The target was a DUF1491 domain-containing protein from Hyphomicrobiales.

Target sequence: MRLTSEFWVSALVRRINGSGAFAALSNKGAVEAGAIFIKFRNADGSYDLFGPAPQMVYDQTKPDERLFTALKAGVAEMEINDDLEKQKRWDRDLWIVEIEDYRGDRSELFPVAKEI

Starting nanobody, numbered sequentially along the chain: QVQLQESGGGLVQAGGSLRLSCAASGFTFLILYMGWYRQAPGKEREFVAAIDFNGGINYADSVKGRFTISRDNAKNTVYLQMNSLKPEDTAVYYCAALGLRGYIIDEYWGQGTQVTVSS

The two are predicted to dock like this:
Amino acid sequence: MRLTSEFWVSALVRRINGSGAFAALSNKGAVEAGAIFIKFRNADGSYDLFGPAPQMVYDQTKPDERLFTALKAGVAEMEINDDLEKQKRWDRDLWIVEIEDYRGDRSELFPVAKEI
Amino acid sequence: QVQLQESGGGLVQAGGSLRLSCAASGFTFLILYMGWYRQAPGKEREFVAAIDFNGGINYADSVKGRFTISRDNAKNTVYLQMNSLKPEDTAVYYCAALGLRGYIIDEYWGQGTQVTVSS
């Protein structure tokens, strides 16, 4: 059974905050299936932005996995915020999770598709 | 050269239907969203409907239940079926896309097609 977007995001935020890092929602989206975007602050102060991966890169043996793709990497926060404002104009139901100060293995938080 | 070309606009009586088409060409990169905005005289351009690259669909509240967006991926074309049209739907309708080229996210716009709904 696939988790709702709300449950998935809430679980992620709790896990990160429980680890001593910081996570917060900066936008609440549609409960069931709202697209999830992740704004990740790197150790050097730059940011990465992740959004839902294209359907063609999903592993068909894992149809319930929420797979992400990098939309921006190693950029200033303003550039991420500009991109997210563009996305919100097209999809008011999207979720935005912001993550800071996470020291662990990011791949354990959310899966990222290989480059296409 | 990226191009979005609208067609299907025109004059229709209230309660009628129109189907808009938008053909995309010149996109050698991922189109994140493709869809429709509209602008009535003296008003701001407003969102109507969009399809994302995974098939997710969004509608403005004012058109839900009356308009249906669809896509033909083989032709890189989106359609907007507009039923139960009202005079307040009168506007220039723009096909639009949000594209991802490398790490650059930009908007692309068509030239617009007029839809006029008479009472």
């Amino acid at each position: 059974m696939r988790l709702t977007s709300e449950f998935w995001v809430s679980a992620l935020v709790r896990r990160i905050n429980g680890s001593g890092a910081f996570a917060a929602l900066s936008n609440k989206g549609a409960v069931e299936a709202g697209a999830i975007f992740i704004k990740f602050r790197n150790a050097d102060g730059s940011y990465d932005l992740f959004g839902p991966a294209p359907q063609m890169v999903y592993d068909q043996t894992k149809p319930d996995e929420r797979l992400f793709t990098a939309l921006k990497a190693g950029v200033a926060e303003m550039e991420i915020n500009d991109d997210l404002e563009k996305q919100k104009r097209w999809d008011r139901d999207l979720w935005i999770v912001e993550i800071e100060d996470y020291r662990g293995d990011r791949s354990e938080l959310f899966p990222v598709a290989k480059e296409i | 050269q990226v191009q979005l070309q609208e067609s299907g606009g025109g004059l229709v009586q209230a309660g009628g239907s129109l189907r808009l088409s938008c053909a995309a060409s010149g996109f050698t990169f991922l189109i994140l969203y493709m869809g429709w905005y509209r602008q009535a005289p003296g008003k701001e351009r407003e969102f109507v409907a969009a399809i994302d690259f995974n098939g997710g669909i969004n509608y403005a509240d004012s058109v839900k239940g009356r308009f249906t967006i669809s896509r033909d991926n083989a032709k890189n074309t989106v359609y907007l079926q507009m039923n139960s049209l009202k005079p307040e739907d009168t506007a220039v309708y723009y096909c639009a896309a949000l594209g991802l080229r490398g790490y650059i996210i930009d908007e692309y716009w068509g030239q617009g097609t007029q839809v006029t709904v008479s009472s």

All structures and binding effects described here were predicted by computation, and none was measured in the laboratory.

The first round introduced N54Q into CDR2 of the starting nanobody, the initial working design. N54 lay against P54 and Q55 in a target loop and hydrogen-bonded to the backbone of A53 and Q55. The binder with N54Q was predicted to underperform the working design and was set aside. It could not be placed reliably on the target, perhaps because the longer side chain misplaced its amide in this version of the interface.

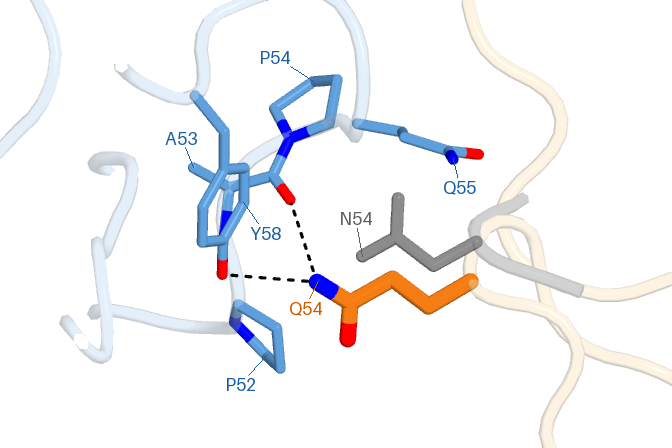
N54Q is shown with the old side chain in gray, the new one in orange, and target residues P52, A53, P54, Q55 and Y58 in blue. Throughout, dashed lines are the polar contacts of just the one model drawn; some don't hold up in repeat predictions, and the text doesn't count them.

Round two combined M34E in CDR1 with E107D in CDR3. M34 only grazed target W90, whereas E107 hydrogen-bonded to it and formed a salt bridge with target R89. For predicted binding, the pair was roughly neutral, and it was not kept. D107 retained the salt bridge but lost the hydrogen bond, while binder L30 gained contact with target P54. The shorter acid apparently still reached its charged partner.

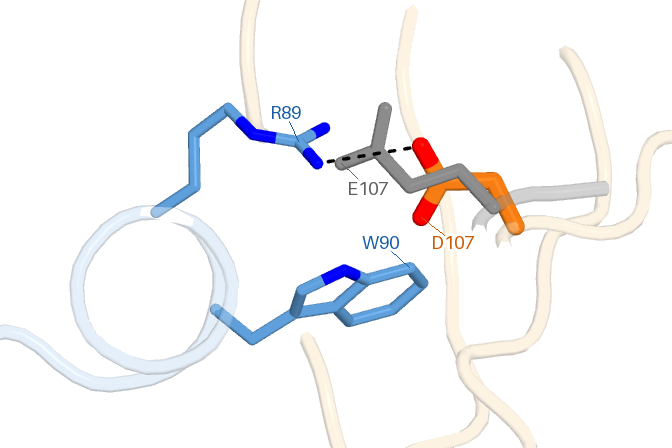
E107D is shown with target R89 and W90.

Round three paired Y33R in CDR1 with A97I in CDR3. Y33 hydrogen-bonded to target Q87 and rested against Q87, W90 and D91, where a helix gave way to a loop; A97 had little contact with W90. Together the mutations sharply lowered computed affinity and were discarded. No dependable arrangement of the complex emerged, and this round alone could not apportion the loss.

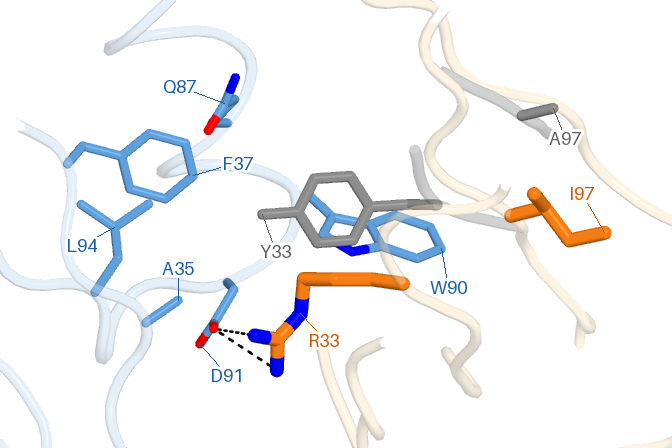
Y33R and A97I are shown with target residues including Q87, W90 and D91.

Round four tested Y33R alone, replacing the same tyrosine beside target Q87, W90 and D91. This mutation greatly weakened modelled binding and was rejected. The binder again lacked a reliable placement, so A97I was not needed for the loss. Despite the nearby acidic D91 of the target, a flexible, charged arginine probably could not reproduce the fit of the tyrosine ring and hydroxyl.

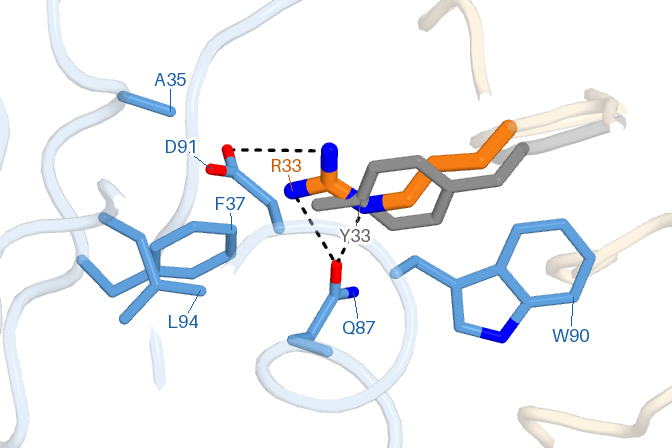
Y33R is shown with target A35, F37, Q87, W90, D91 and L94.

In round five, Y33F removed the hydroxyl from that tyrosine, and L98T replaced a CDR3 leucine lying against target K86, Q87 and W90. The variant's predicted affinity was far below that of the working design, which stood. Its contacts could not be established. Loss of the hydrogen bond to target Q87, reduced nonpolar coverage of the helix, or both could have been responsible.

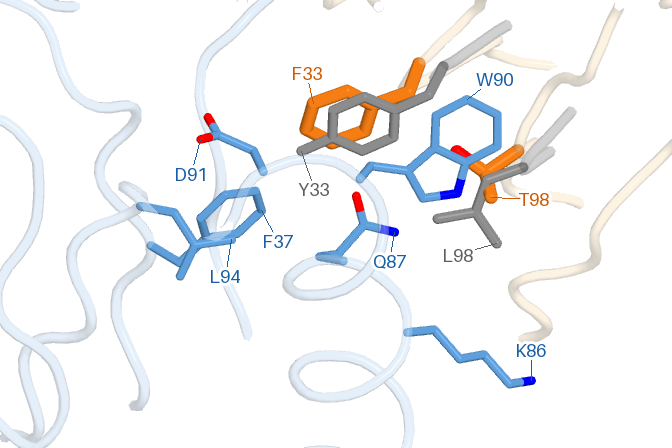
Y33F and L98T are shown with target residues including K86, Q87, W90 and D91.

Round six introduced N54G and I105G. N54 bonded to the backbone of target A53 and Q55, while I105 in CDR3 touched target D83 and hydrogen-bonded through its own backbone to K86. The binder with both glycines was predicted to fall far short of the working design and was dropped. No trustworthy complex was obtained; removing the side chains may have both cost contacts and loosened the binder's loops.

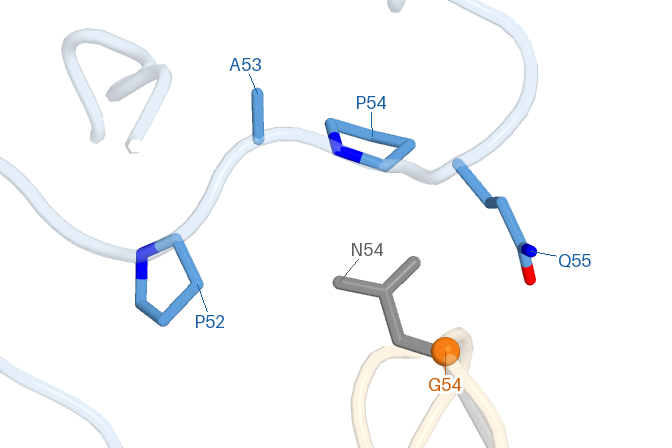
N54G is shown with target P52, A53, P54 and Q55.

Round seven combined Y33N, at the tyrosine facing target Q87, W90 and D91, with L100I, at a CDR3 residue that just brushed target L71. For modelled binding, the pair was strongly detrimental and was not retained. The binding geometry was uncertain. Asparagine plausibly lacked the reach and surface of tyrosine, although an effect of L100I could not be excluded.

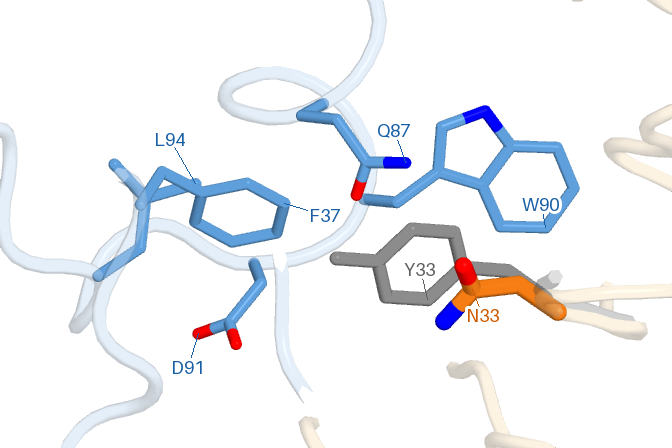
Y33N is shown with target F37, Q87, W90, D91 and L94.

Round eight brought together N54H and L98K. N54 engaged the target loop from A53 to Q55, and L98 covered helical K86, Q87 and W90. These mutations greatly lowered expected affinity, and the working design was unchanged. The variant had no well-defined placement. A lysine near target K86 might have introduced repulsion, and histidine might have fitted the loop poorly, but neither effect was isolated.

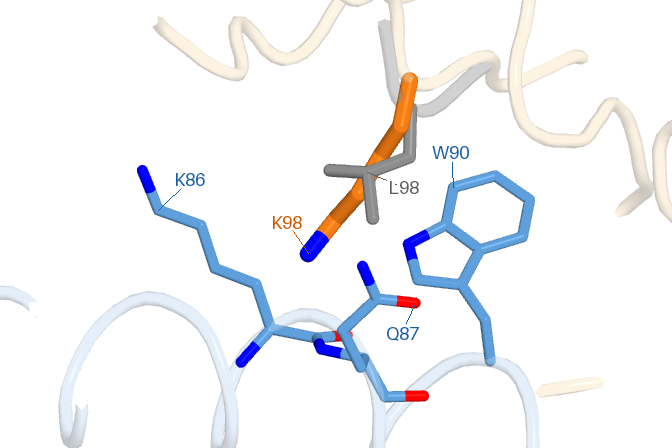
L98K is shown with target K86, Q87 and W90, with the variant laid onto the earlier design's pose.

Round nine tested M34V, at the marginal contact with target W90, alongside E107Q, at the glutamate bonded to target R89 and W90. The pair severely weakened predicted binding and was discarded. Although the new contacts were unresolved, the contrast with round two suggested that the negative charge at binder position 107 mattered, since aspartate preserved it and glutamine did not. The branched valine could also have contributed.

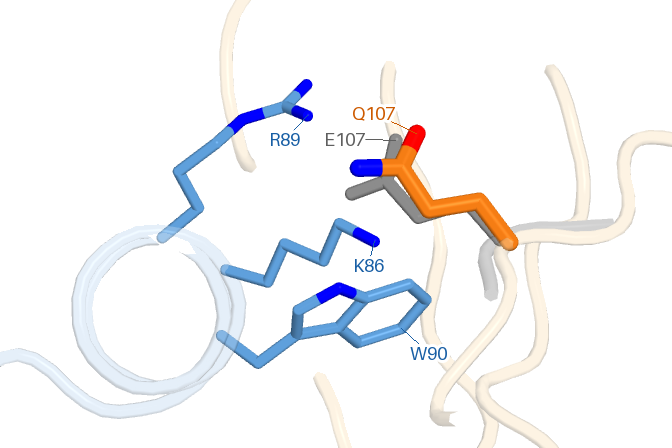
E107Q is shown with target K86, R89 and W90, with the variant superimposed on the earlier design's pose.

Round ten combined F53M in CDR2 with I105L. F53 lay against target A53 and P54, and I105 met target D83 and made a backbone hydrogen bond to K86. The variant's computed affinity was far higher, and it became the working design. M53 kept only the P54 contact, while L105 preserved both interactions and also packed against K86. Binder L98 lost contact with K86, and binder L30 gained contact with P54. Leucine's branching may have suited the helix better, although the flexible methionine could equally have supplied the gain.

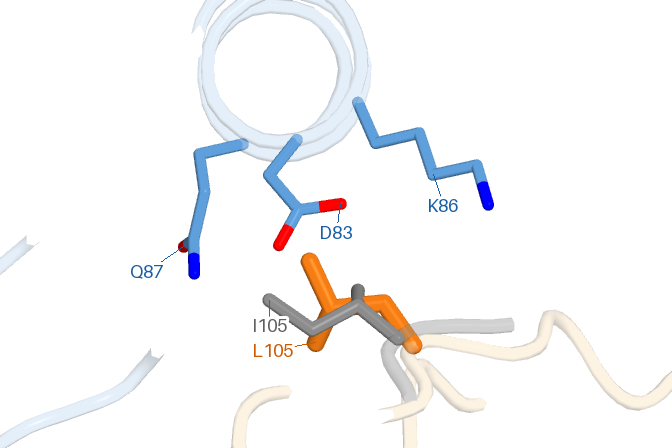
I105L is shown with target D83, K86 and Q87.

Round eleven introduced M34E with Y103G. M34 scarcely reached target W90, whereas Y103 in CDR3 rested on target L71, K72 and A73 and hydrogen-bonded through its backbone to K72. The binder with both mutations was predicted to outbind the working design and replaced it. G103 kept the backbone bond without the packing, and E34 remained marginal. Among other shifts, binder L32 met target Q87, binder L30 lost its packing against P54, and binder N54 gave up target Q55 and gained P52. Removing the ring may have let the loops resettle, but neither mutation was tested alone.

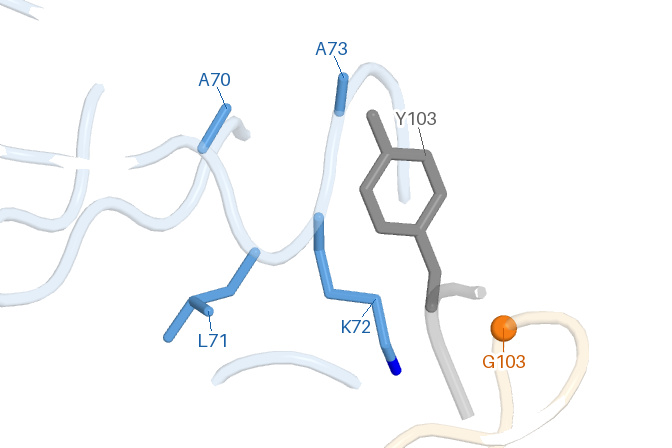
Y103G is shown with target A70, L71, K72 and A73.

In round twelve, G35S added a small side chain to a CDR1 glycine that lay just within reach of target W90. For predicted binding, it was highly detrimental, and glycine was retained. No reliable complex resulted. Even serine may have crowded the space around the target tryptophan or disturbed the binder's local structure.

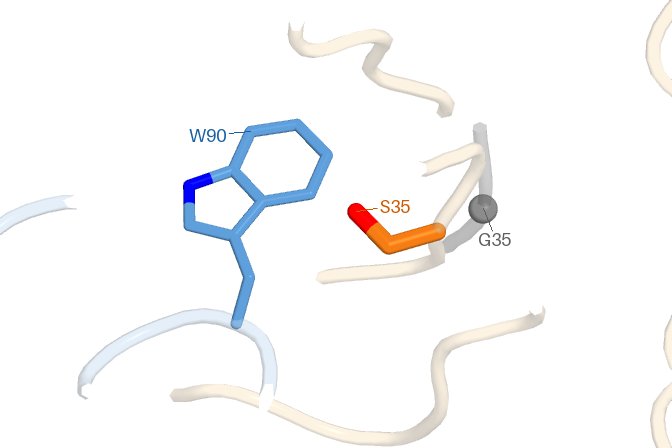
G35S is shown with target W90.

Round thirteen returned to N54Q. By then, binder N54 touched target P52 and hydrogen-bonded to target Y58 and the backbone of A53. The mutation raised modelled affinity and was carried forward. Q54 preserved the P52 and A53 interactions and packed against Y58 in place of the hydrogen bond. Because the same mutation had been unfavorable in round one, its extra length probably became useful only after the intervening mutations had altered its surroundings.

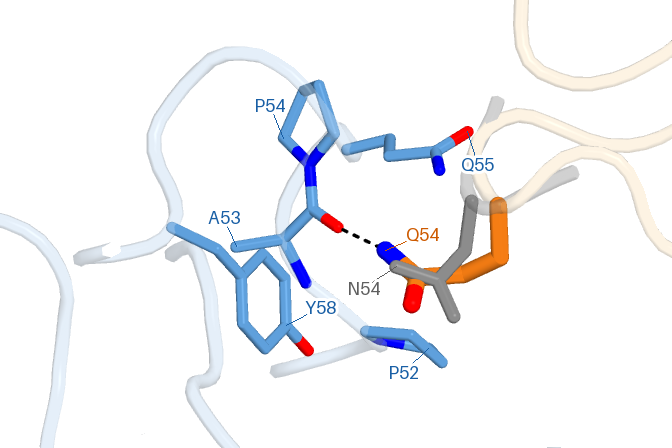
N54Q is shown with target P52, A53, P54, Q55 and Y58.

Round fourteen tested N58I in the binder's CDR2, where the asparagine lay against target D91. The mutation left predicted binding about as it was and was not adopted. I58 kept that contact, suggesting that the amide was dispensable. Elsewhere, binder K64 no longer sat near the like-charged target R92, and binder E107 lost its packing against W90.

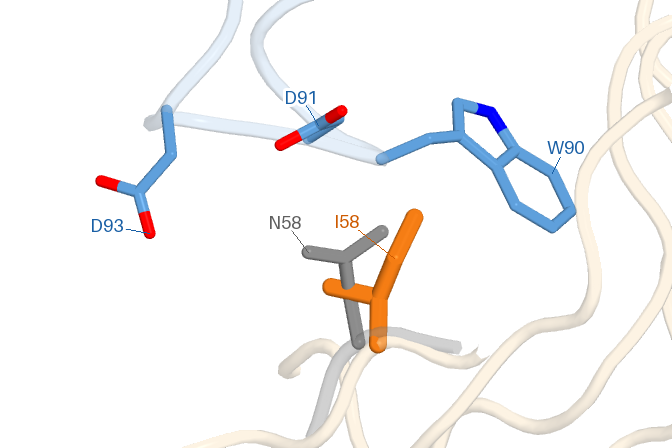
N58I is shown with target W90, D91 and D93.

Round fifteen paired L30N in CDR1 with Y59R in CDR2. L30 only skimmed target P54 and L71, as Y59 did target R92. The variant's expected affinity was far lower than that of the working design, and it was rejected. Neither new residue made a persistent target contact, and binder K64 was no longer close to R92. These small changes did not explain so large a loss.

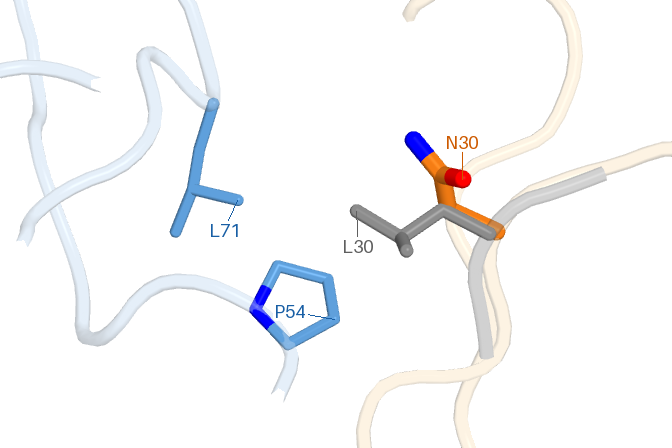
L30N is shown with target P54 and L71.

Round sixteen combined Y33V with Y59E. Y33 still hydrogen-bonded to target Q87 and lay against Q87, W90 and D91, while Y59 hardly touched target R92. The binder with these mutations was predicted to underperform the working design by a wide margin and was discarded. V33 reached only W90, and E59 made no lasting contact. Binder L32 lost target Q87, and the salt bridge from binder D61 to target R92 disappeared. Valine was probably too small to replace tyrosine, and the new acid may have disturbed nearby D61.

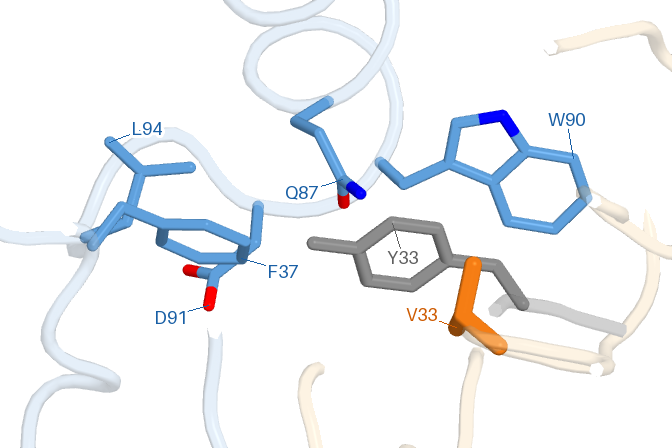
Y33V is shown with target F37, Q87, W90, D91 and L94.

The best design overall was that of round thirteen, which carried M34E, F53M, N54Q, Y103G and I105L. It was predicted to bind far better than the starting nanobody, and its interface was modelled with confidence.

Final sequence: QVQLQESGGGLVQAGGSLRLSCAASGFTFLILYEGWYRQAPGKEREFVAAIDMQGGINYADSVKGRFTISRDNAKNTVYLQMNSLKPEDTAVYYCAALGLRGGILDEYWGQGTQVTVSS

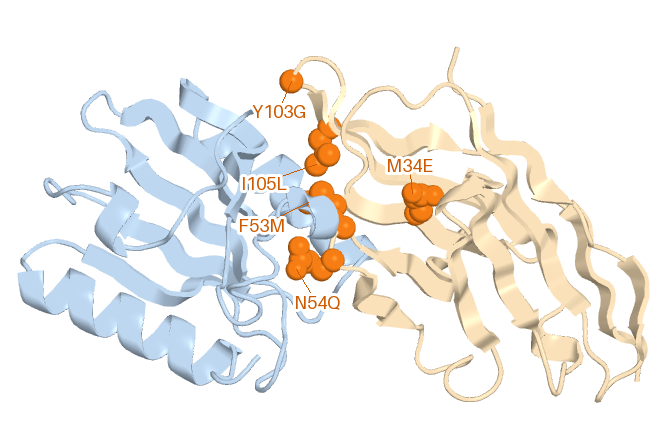
The whole final complex is shown with the target in pale blue, the binder in pale orange, and side chains that differ from the start as orange spheres.

Taken together, the predictions favored a binder that surrounded target W90 with aromatic and nonpolar side chains, supplied here by Y33, A50, A96, L98 and the framework residues Y37 and F47. Tyrosine was preferred at binder position 33, where it also hydrogen-bonded to target Q87; every variant lacking it fared far worse, although only arginine was tested alone. Paired mutations likewise pointed to leucine at position 98 and an acidic residue at position 107, near target R89 and W90.

Around this core, the predictions favored L105 against the target helix at D83 and K86, together with M53 against target P54. Binder position 54 suited an amide able to bond to the backbone of target A53, with asparagine preferred in the starting context and glutamine in the later one. Position 103 held target K72 through its backbone and did not require a ring, and position 58 accepted either asparagine or isoleucine. The changes to avoid were replacing Y33, adding even a serine side chain at G35 and, with less certainty about the individual causes, making L98 polar or charged, neutralizing E107, or altering L30 and Y59, which appeared in strongly disfavored variants despite their slight contact with the target.